Scientist: The target is a YbjN domain-containing protein from Coriobacteriaceae: MYQNSIQLMQSMREAGIEHRSDTPLDDENLIDTIRVGWSGASLPATVILFRVNDRGAHLEVEELGRVAPGLRAQALELVNALNGSYRWITFVVEDDGRIACSSDVFMVPEVAGLFGIAAMGRMFDTLDEVYPRLLRVLA

The starting minibinder is: SFDNVDFSPFDLDDPDEYAGIIAQAEEMLAFLQAIPDGAPVPFSKMSKKEVIIVLKSILRQAKS

Structure prediction before any mutation:
Amino acid sequence: MYQNSIQLMQSMREAGIEHRSDTPLDDENLIDTIRVGWSGASLPATVILFRVNDRGAHLEVEELGRVAPGLRAQALELVNALNGSYRWITFVVEDDGRIACSSDVFMVPEVAGLFGIAAMGRMFDTLDEVYPRLLRVLA
Amino acid sequence: SFDNVDFSPFDLDDPDEYAGIIAQAEEMLAFLQAIPDGAPVPFSKMSKKEVIIVLKSILRQAKS
């Protein structure tokens, strides 16, 4: 397990943030995975997946919903507008119709908690803000 | 499939990745400057001064 992952999870424990790791502490992996769930005023229960190594983390939500039949063009237009408005979060419409999002955050162990939890908070806050717009194109 | 895909979040041979690191570190420095000296840094055991030293080291290496 990477030191970035250990420090991030320690910061999560100290902040009272529930999380789940799939990577054993003594395992040498190419990447560590951490899951954090949250729901907001508009956002339903949603899981952010952290993929963590020695350079930082890739945060993603694999599925925010599926695009309604016949609305793919509208979904693509919305995602393009969101990507122009939110510097740190990238939205995509996948080939199978899922809408997903992601963000990259740089880490060294000394700031893994600060950067990782801040990036997660930014992602959840953005998702809670934009979810009503996503609903207009979701099944 | 998600096994053994190269998910390196930063490619340090890519100049655009260095720009991303610089932008994130500078945004965090601005945040830290807005909190009072002596206040705890959110989600960190280090003091504001110690975090700033780390961020300046990151910036020095990324801008080199």

Colleague: Every structure and binding outcome here comes from computation, not experiment.

Scientist: What happens with binder phenylalanine 10 to arginine and valine 54 to leucine?

Colleague: The pair is predicted to bind more weakly. Binder Phe10 originally lies against target Arg55 and the Asp104–Phe106 strand, while binder Val54 meets target Glu110. The variant cannot be placed reliably, so the cause is unclear.

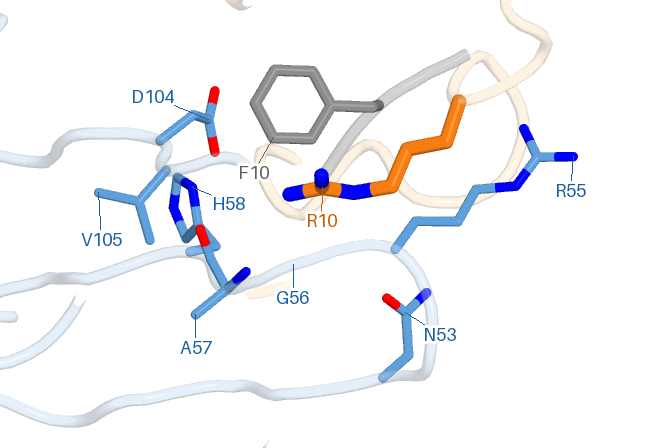
Phenylalanine 10 to arginine near target Arg55 and Asp104, with the old side chain gray, the new orange and target residues blue. Here and below, any dashes link polar atoms that lie close in one sampled model; a bond that most other predictions lack is treated as absent in the text.

Scientist: And phenylalanine 7 to tyrosine, serine 8 to arginine, leucine 12 to valine and glutamate 27 to aspartate?

Colleague: These are expected to reduce affinity, again with an uncertain pose. Binder Glu27 hydrogen-bonds to target Trp88 and forms a salt bridge with target Arg122; the shorter aspartate might not reach them.

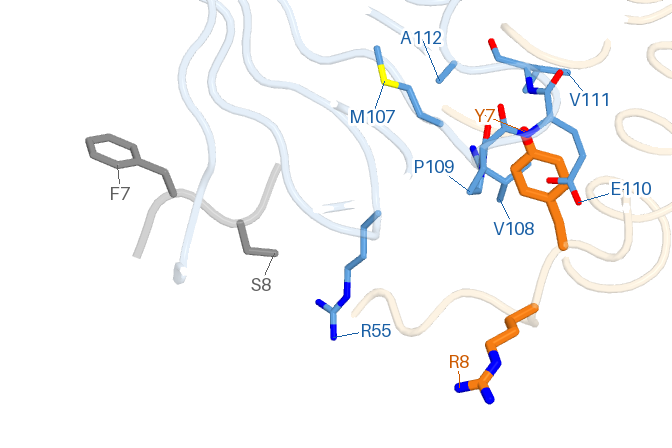
Phenylalanine 7 to tyrosine and serine 8 to arginine, overlaid on the earlier pose near target Arg55 and Val108.

Scientist: What about phenylalanine 7 to valine, proline 9 to aspartate, glutamate 27 to histidine and phenylalanine 43 to isoleucine?

Colleague: That is expected to be a weaker binder. No dependable pose emerges, but losing the binder's Glu27 charge, or its Phe43 ring against target Ala15 and Ile117, could contribute.

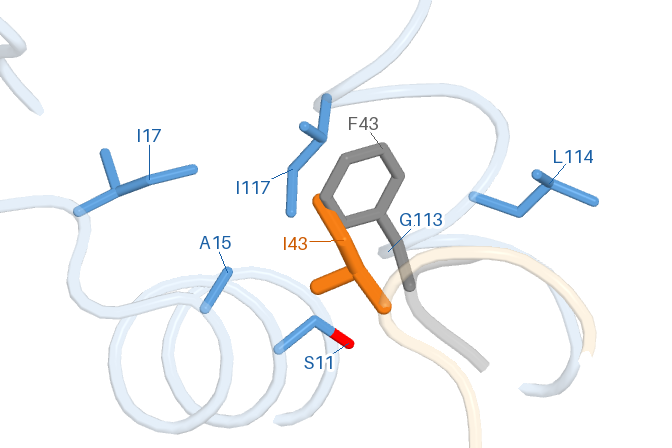
Phenylalanine 43 to isoleucine, overlaid on the earlier pose near target Ala15 and Ile117.

Scientist: And phenylalanine 7 to leucine alone?

Colleague: It is predicted to bind far more tightly and becomes the template for further replacements. This loop residue only grazes the target, at Ile31 and Arg51 before and Val108 after. However, the binder shifts: its Val5 and Phe10 reach target Val108, its Pro9 moves to target Asp54, and its Ser8 loses a hydrogen bond to target Arg55. The smaller side chain may let the loop settle better.

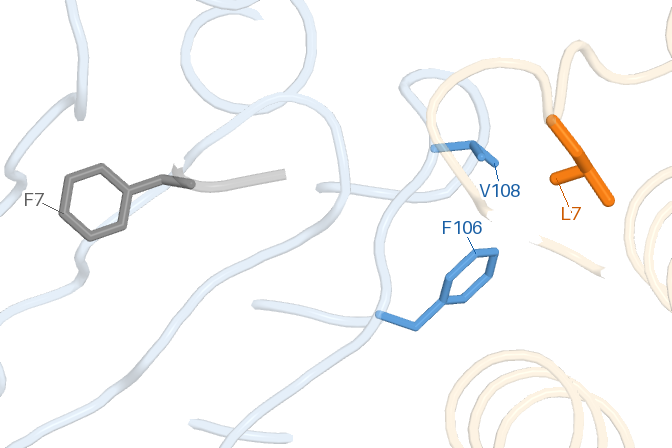
Phenylalanine 7 to leucine near target Phe106 and Val108, with the old binder overlaid on the new pose.

Scientist: What do glycine 20 to phenylalanine and alanine 25 to valine do?

Colleague: They are predicted to stabilize the complex greatly, and both join the template. Neither position, in the binder's first helix, previously holds a steady contact. Now its Phe20 covers target Trp88, Asp104, Val105 and Phe106, and its Val25 also meets Phe106. Burying this aromatic surface probably helps, though neither replacement is tested alone.

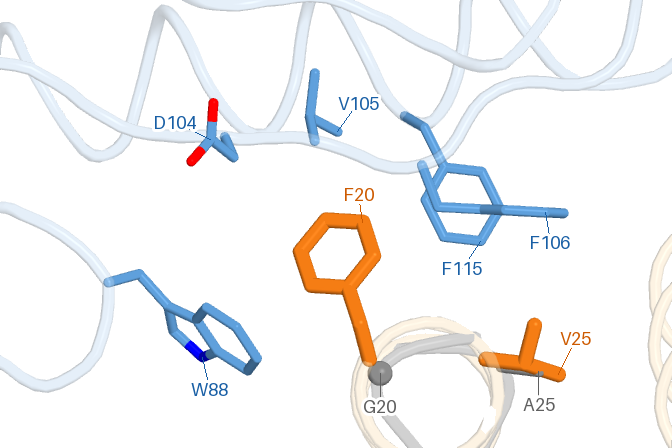
Glycine 20 to phenylalanine and alanine 25 to valine beside target Trp88 and Phe106.

Scientist: Next, phenylalanine 10 to methionine with phenylalanine 43 to leucine?

Colleague: This variant is predicted to bind more weakly than the template. Binder position 10 loses target Val108, and position 43 keeps target Ile117 but loses Ala15. Thinner packing in either loop could be responsible.

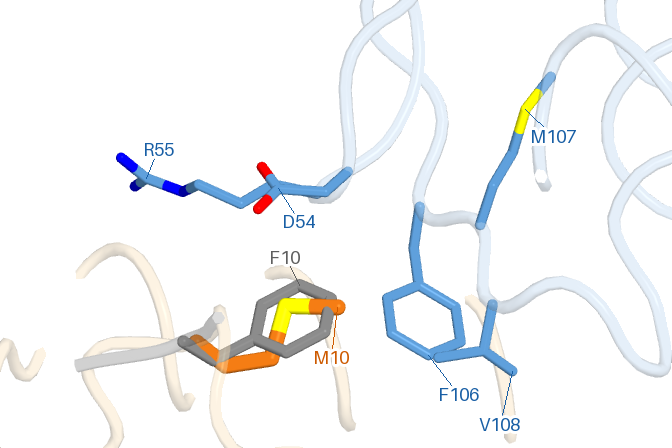
Phenylalanine 10 to methionine near target Arg55, Phe106 and Val108.

Scientist: How about aspartate 6 to tyrosine, proline 9 to lysine, alanine 23 to tyrosine and glutamine 24 to tyrosine?

Colleague: They are expected to reduce affinity sharply. New contacts do form, including a hydrogen bond from binder Tyr23 to target Arg87. But the binder's Phe20 leaves target Trp88, and its Val5 and Phe10 leave target Val108. The added bulk may displace better packing.

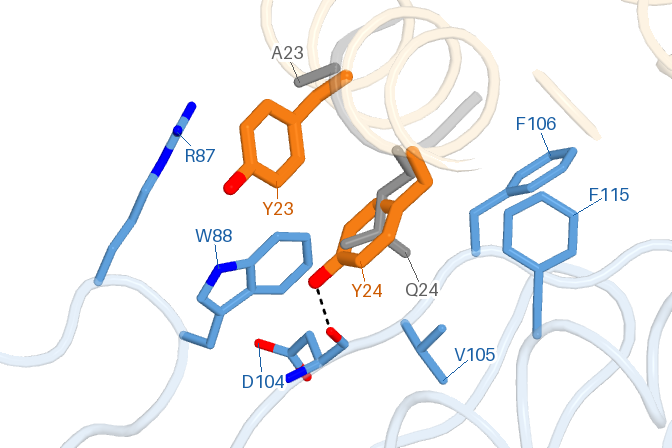
Glutamine 24 to tyrosine and alanine 23 to tyrosine near target Arg87, Trp88 and Phe106.

Scientist: And serine 47 to threonine, serine 57 to asparagine, lysine 63 to arginine and serine 64 to glutamine?

Colleague: Predicted affinity is about the same, so the template stays. None of these positions steadily touches the target, before or after.

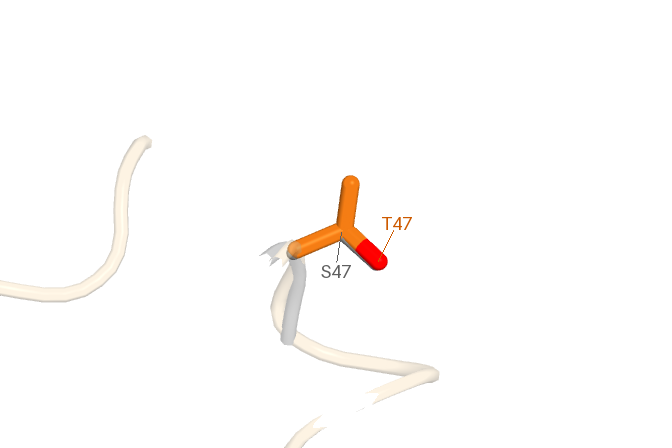
Serine 47 to threonine, with no target residue close enough to draw.

Scientist: What of phenylalanine 43 to tyrosine, lysine 45 to serine, methionine 46 to leucine and lysine 56 to glutamate?

Colleague: This is expected to be a comparable binder and is not kept. Binder Tyr43 preserves the ring's packing against target Ala15 and Ile117. The salt bridge from binder Lys45 to target Glu14 disappears, suggesting it is dispensable.

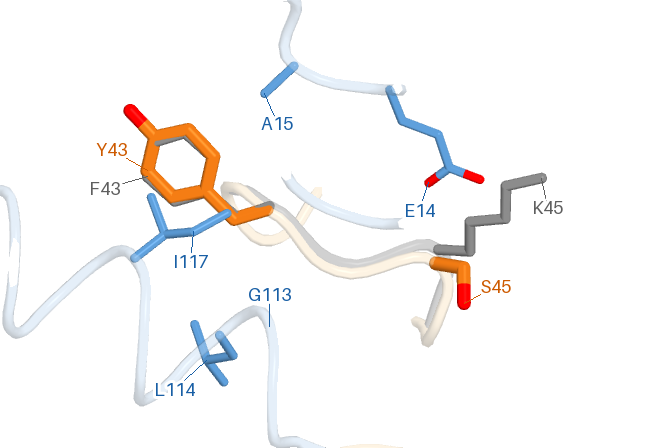
Phenylalanine 43 to tyrosine and lysine 45 to serine near target Glu14, Ala15 and Ile117.

Scientist: And methionine 46 to leucine by itself?

Colleague: Predicted binding hardly changes, and the template stands. Either side chain merely brushes target Glu110.

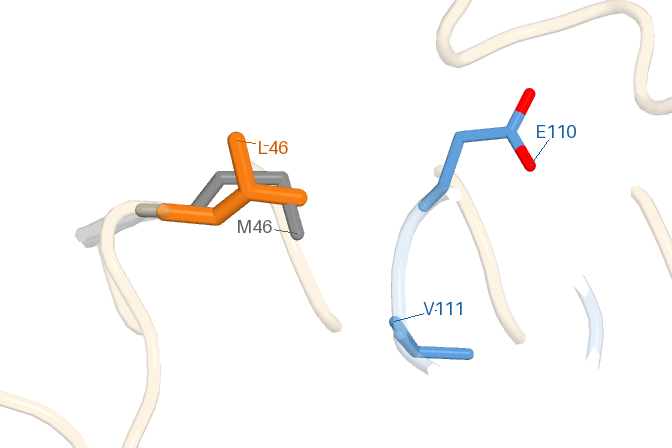
Methionine 46 to leucine near target Glu110 and Val111.

Scientist: What about a round with serine 1 to glycine, aspartate 3 to glutamate, phenylalanine 20 to histidine and lysine 56 to glutamate?

Colleague: It is predicted to destabilize the complex. Binder His20 retains target Asp104 but loses Trp88, Val105 and Phe106. The other positions make little or no contact, so the smaller, more polar ring is the likeliest cause.

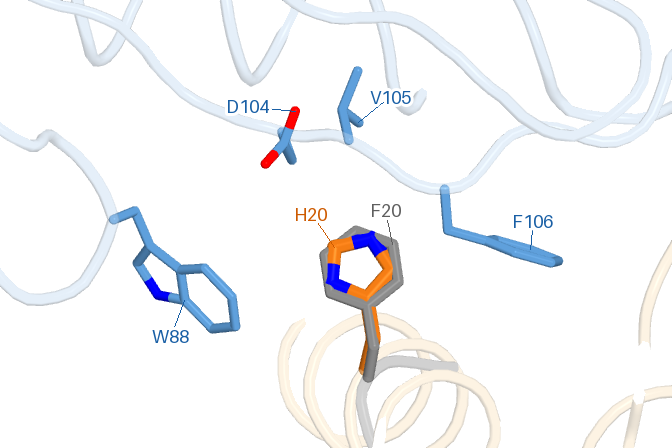
Phenylalanine 20 to histidine near target Trp88, Asp104, Val105 and Phe106.

Scientist: Phenylalanine 2 to leucine?

Colleague: Affinity is expected to stay similar, so it is set aside. Neither residue has a lasting target contact.

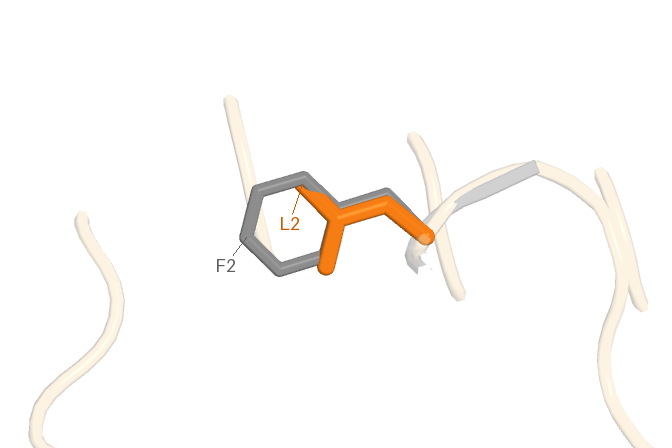
Phenylalanine 2 to leucine, with no target residue in view.

Scientist: Tyrosine 18 to arginine?

Colleague: The complex is predicted to be about as stable, leaving the template unchanged. Although in the binder's first helix, neither side chain engages the target.

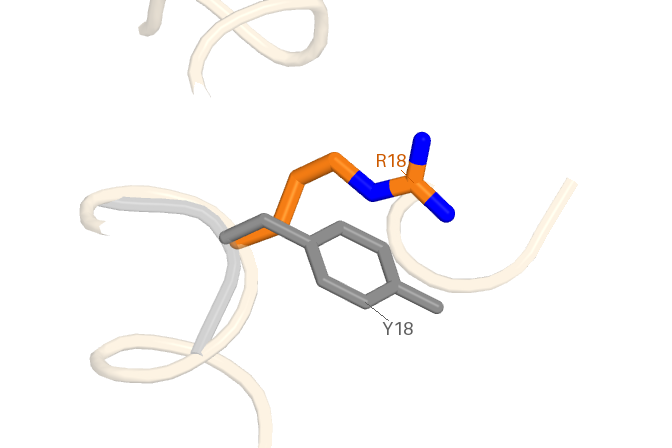
Tyrosine 18 to arginine, with no target residue nearby.

Scientist: Serine 1 to asparagine?

Colleague: It is predicted to bind about as tightly and is not adopted. The binder's tip just skims target Glu110 either way.

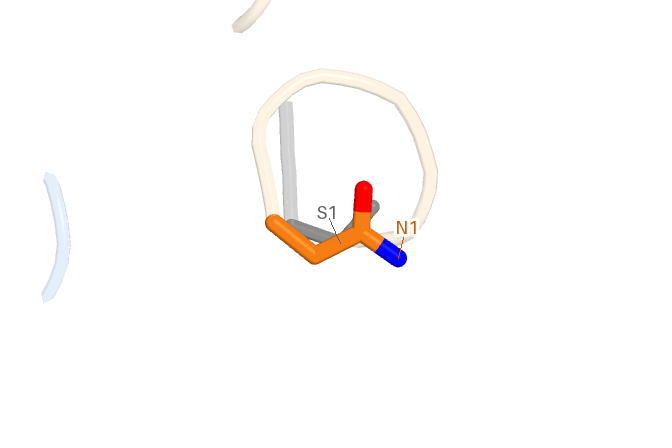
Serine 1 to asparagine, with no target residue drawn.

Scientist: And phenylalanine 2 to leucine, phenylalanine 10 to glutamine, leucine 32 to valine and methionine 46 to leucine?

Colleague: Together they are expected to enhance affinity, and all enter the template. Binder Gln10 gives up target Val108 but stays against Arg55 and Phe106, adding a hydrogen bond to the Arg55 backbone. The binder's Leu46 and Val54 rest against target Glu110, its Val32 grazes target Leu114, and its Phe43 backbone hydrogen-bonds to that of Leu114. The replacements at 2 and 46 are neutral alone, which points to Gln10, Val32 or a combined effect.

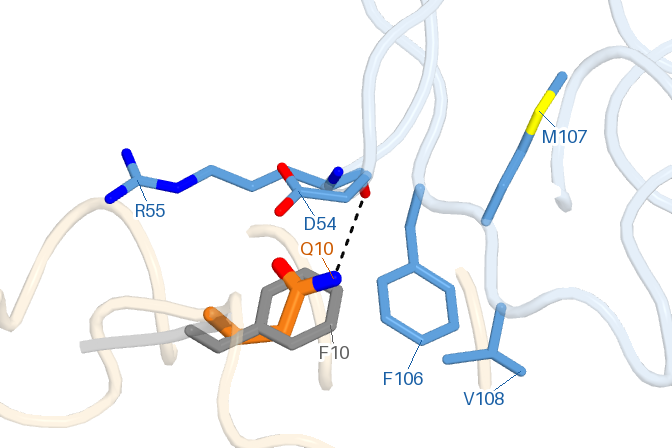
Phenylalanine 10 to glutamine near target Arg55 and Phe106.

Scientist: What do glutamine 24 to arginine and leucine 55 to serine do?

Colleague: The result is expected to be a much weaker binder. Binder Gln24 hydrogen-bonds to the backbone of target Asp104 and Phe106, and arginine loses both bonds. In the binder's second helix, Ser55 scarcely reaches target Phe115, where leucine sits snugly. The pose shifts, and either loss could be to blame.

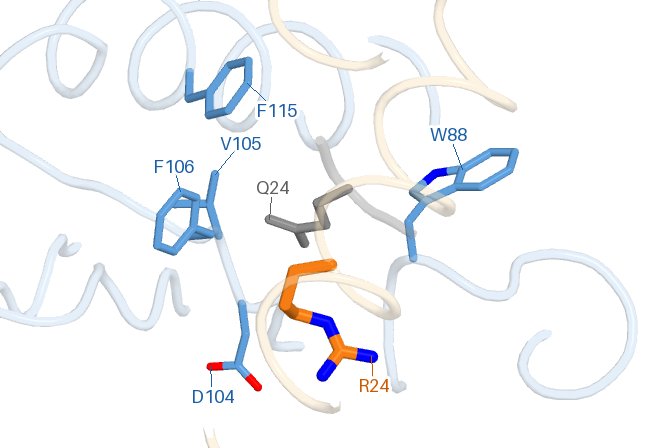
Glutamine 24 to arginine near target Trp88, Asp104 and Phe106.

Scientist: And methionine 28 to arginine?

Colleague: That is predicted to destabilize the complex severely. Binder Met28 nestles against target Leu114 and Phe115. Arginine loses Leu114 and brings a positive charge close to target Arg122. Repulsion and poorer hydrophobic packing probably explain why the binder shifts, pulling its Pro9 and Gln10 off target Asp54 and Arg55.

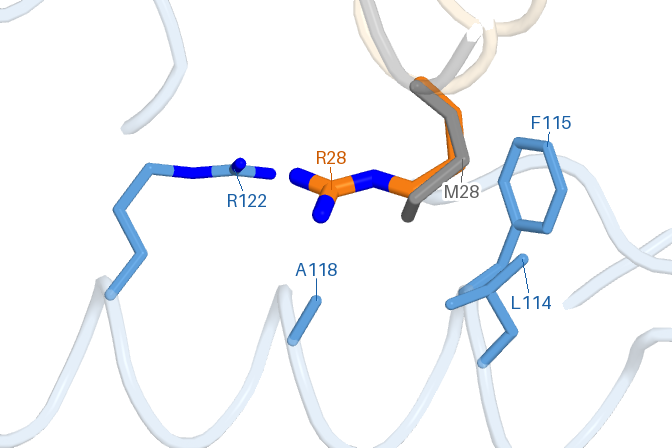
Methionine 28 to arginine near target Leu114, Phe115 and Arg122.

Scientist: Which design ranks highest overall?

Colleague: The template carrying Leu2, Leu7, Gln10, Phe20, Val25, Val32 and Leu46, predicted to bind far more tightly than the start: SLDNVDLSPQDLDDPDEYAFIIAQVEEMLAFVQAIPDGAPVPFSKLSKKEVIIVLKSILRQAKS

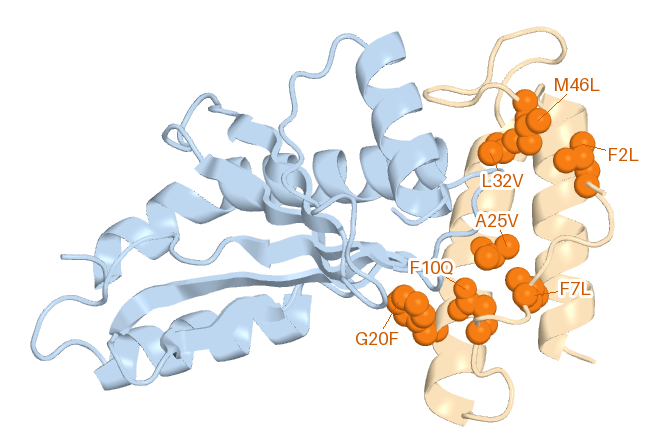
The final complex, with the target pale blue, the binder pale orange and side chains that differ from the start as orange spheres.

Scientist: So what does this target want from a binder?

Colleague: The predictions favor hydrophobic cover for target Trp88, Phe106, Leu114 and Phe115. On the binder, that means phenylalanine at 20, valine at 25, and nonpolar side chains such as Met28 and Leu55. They also favor keeping binder Gln24 for the target strand's backbone, Glu27 for target Trp88 and Arg122, and a ring at 43. In the binder's early loop, they prefer leucine to phenylalanine at 7 and accommodate glutamine at 10. Of these preferences, only those at 7 and 28 rest on single replacements.

They disfavor arginine at binder position 28, near target Arg122, along with variants carrying bulky residues at 24 or smaller, polar ones at 20 or 55. Replacements confined to positions outside the interface make little predicted difference.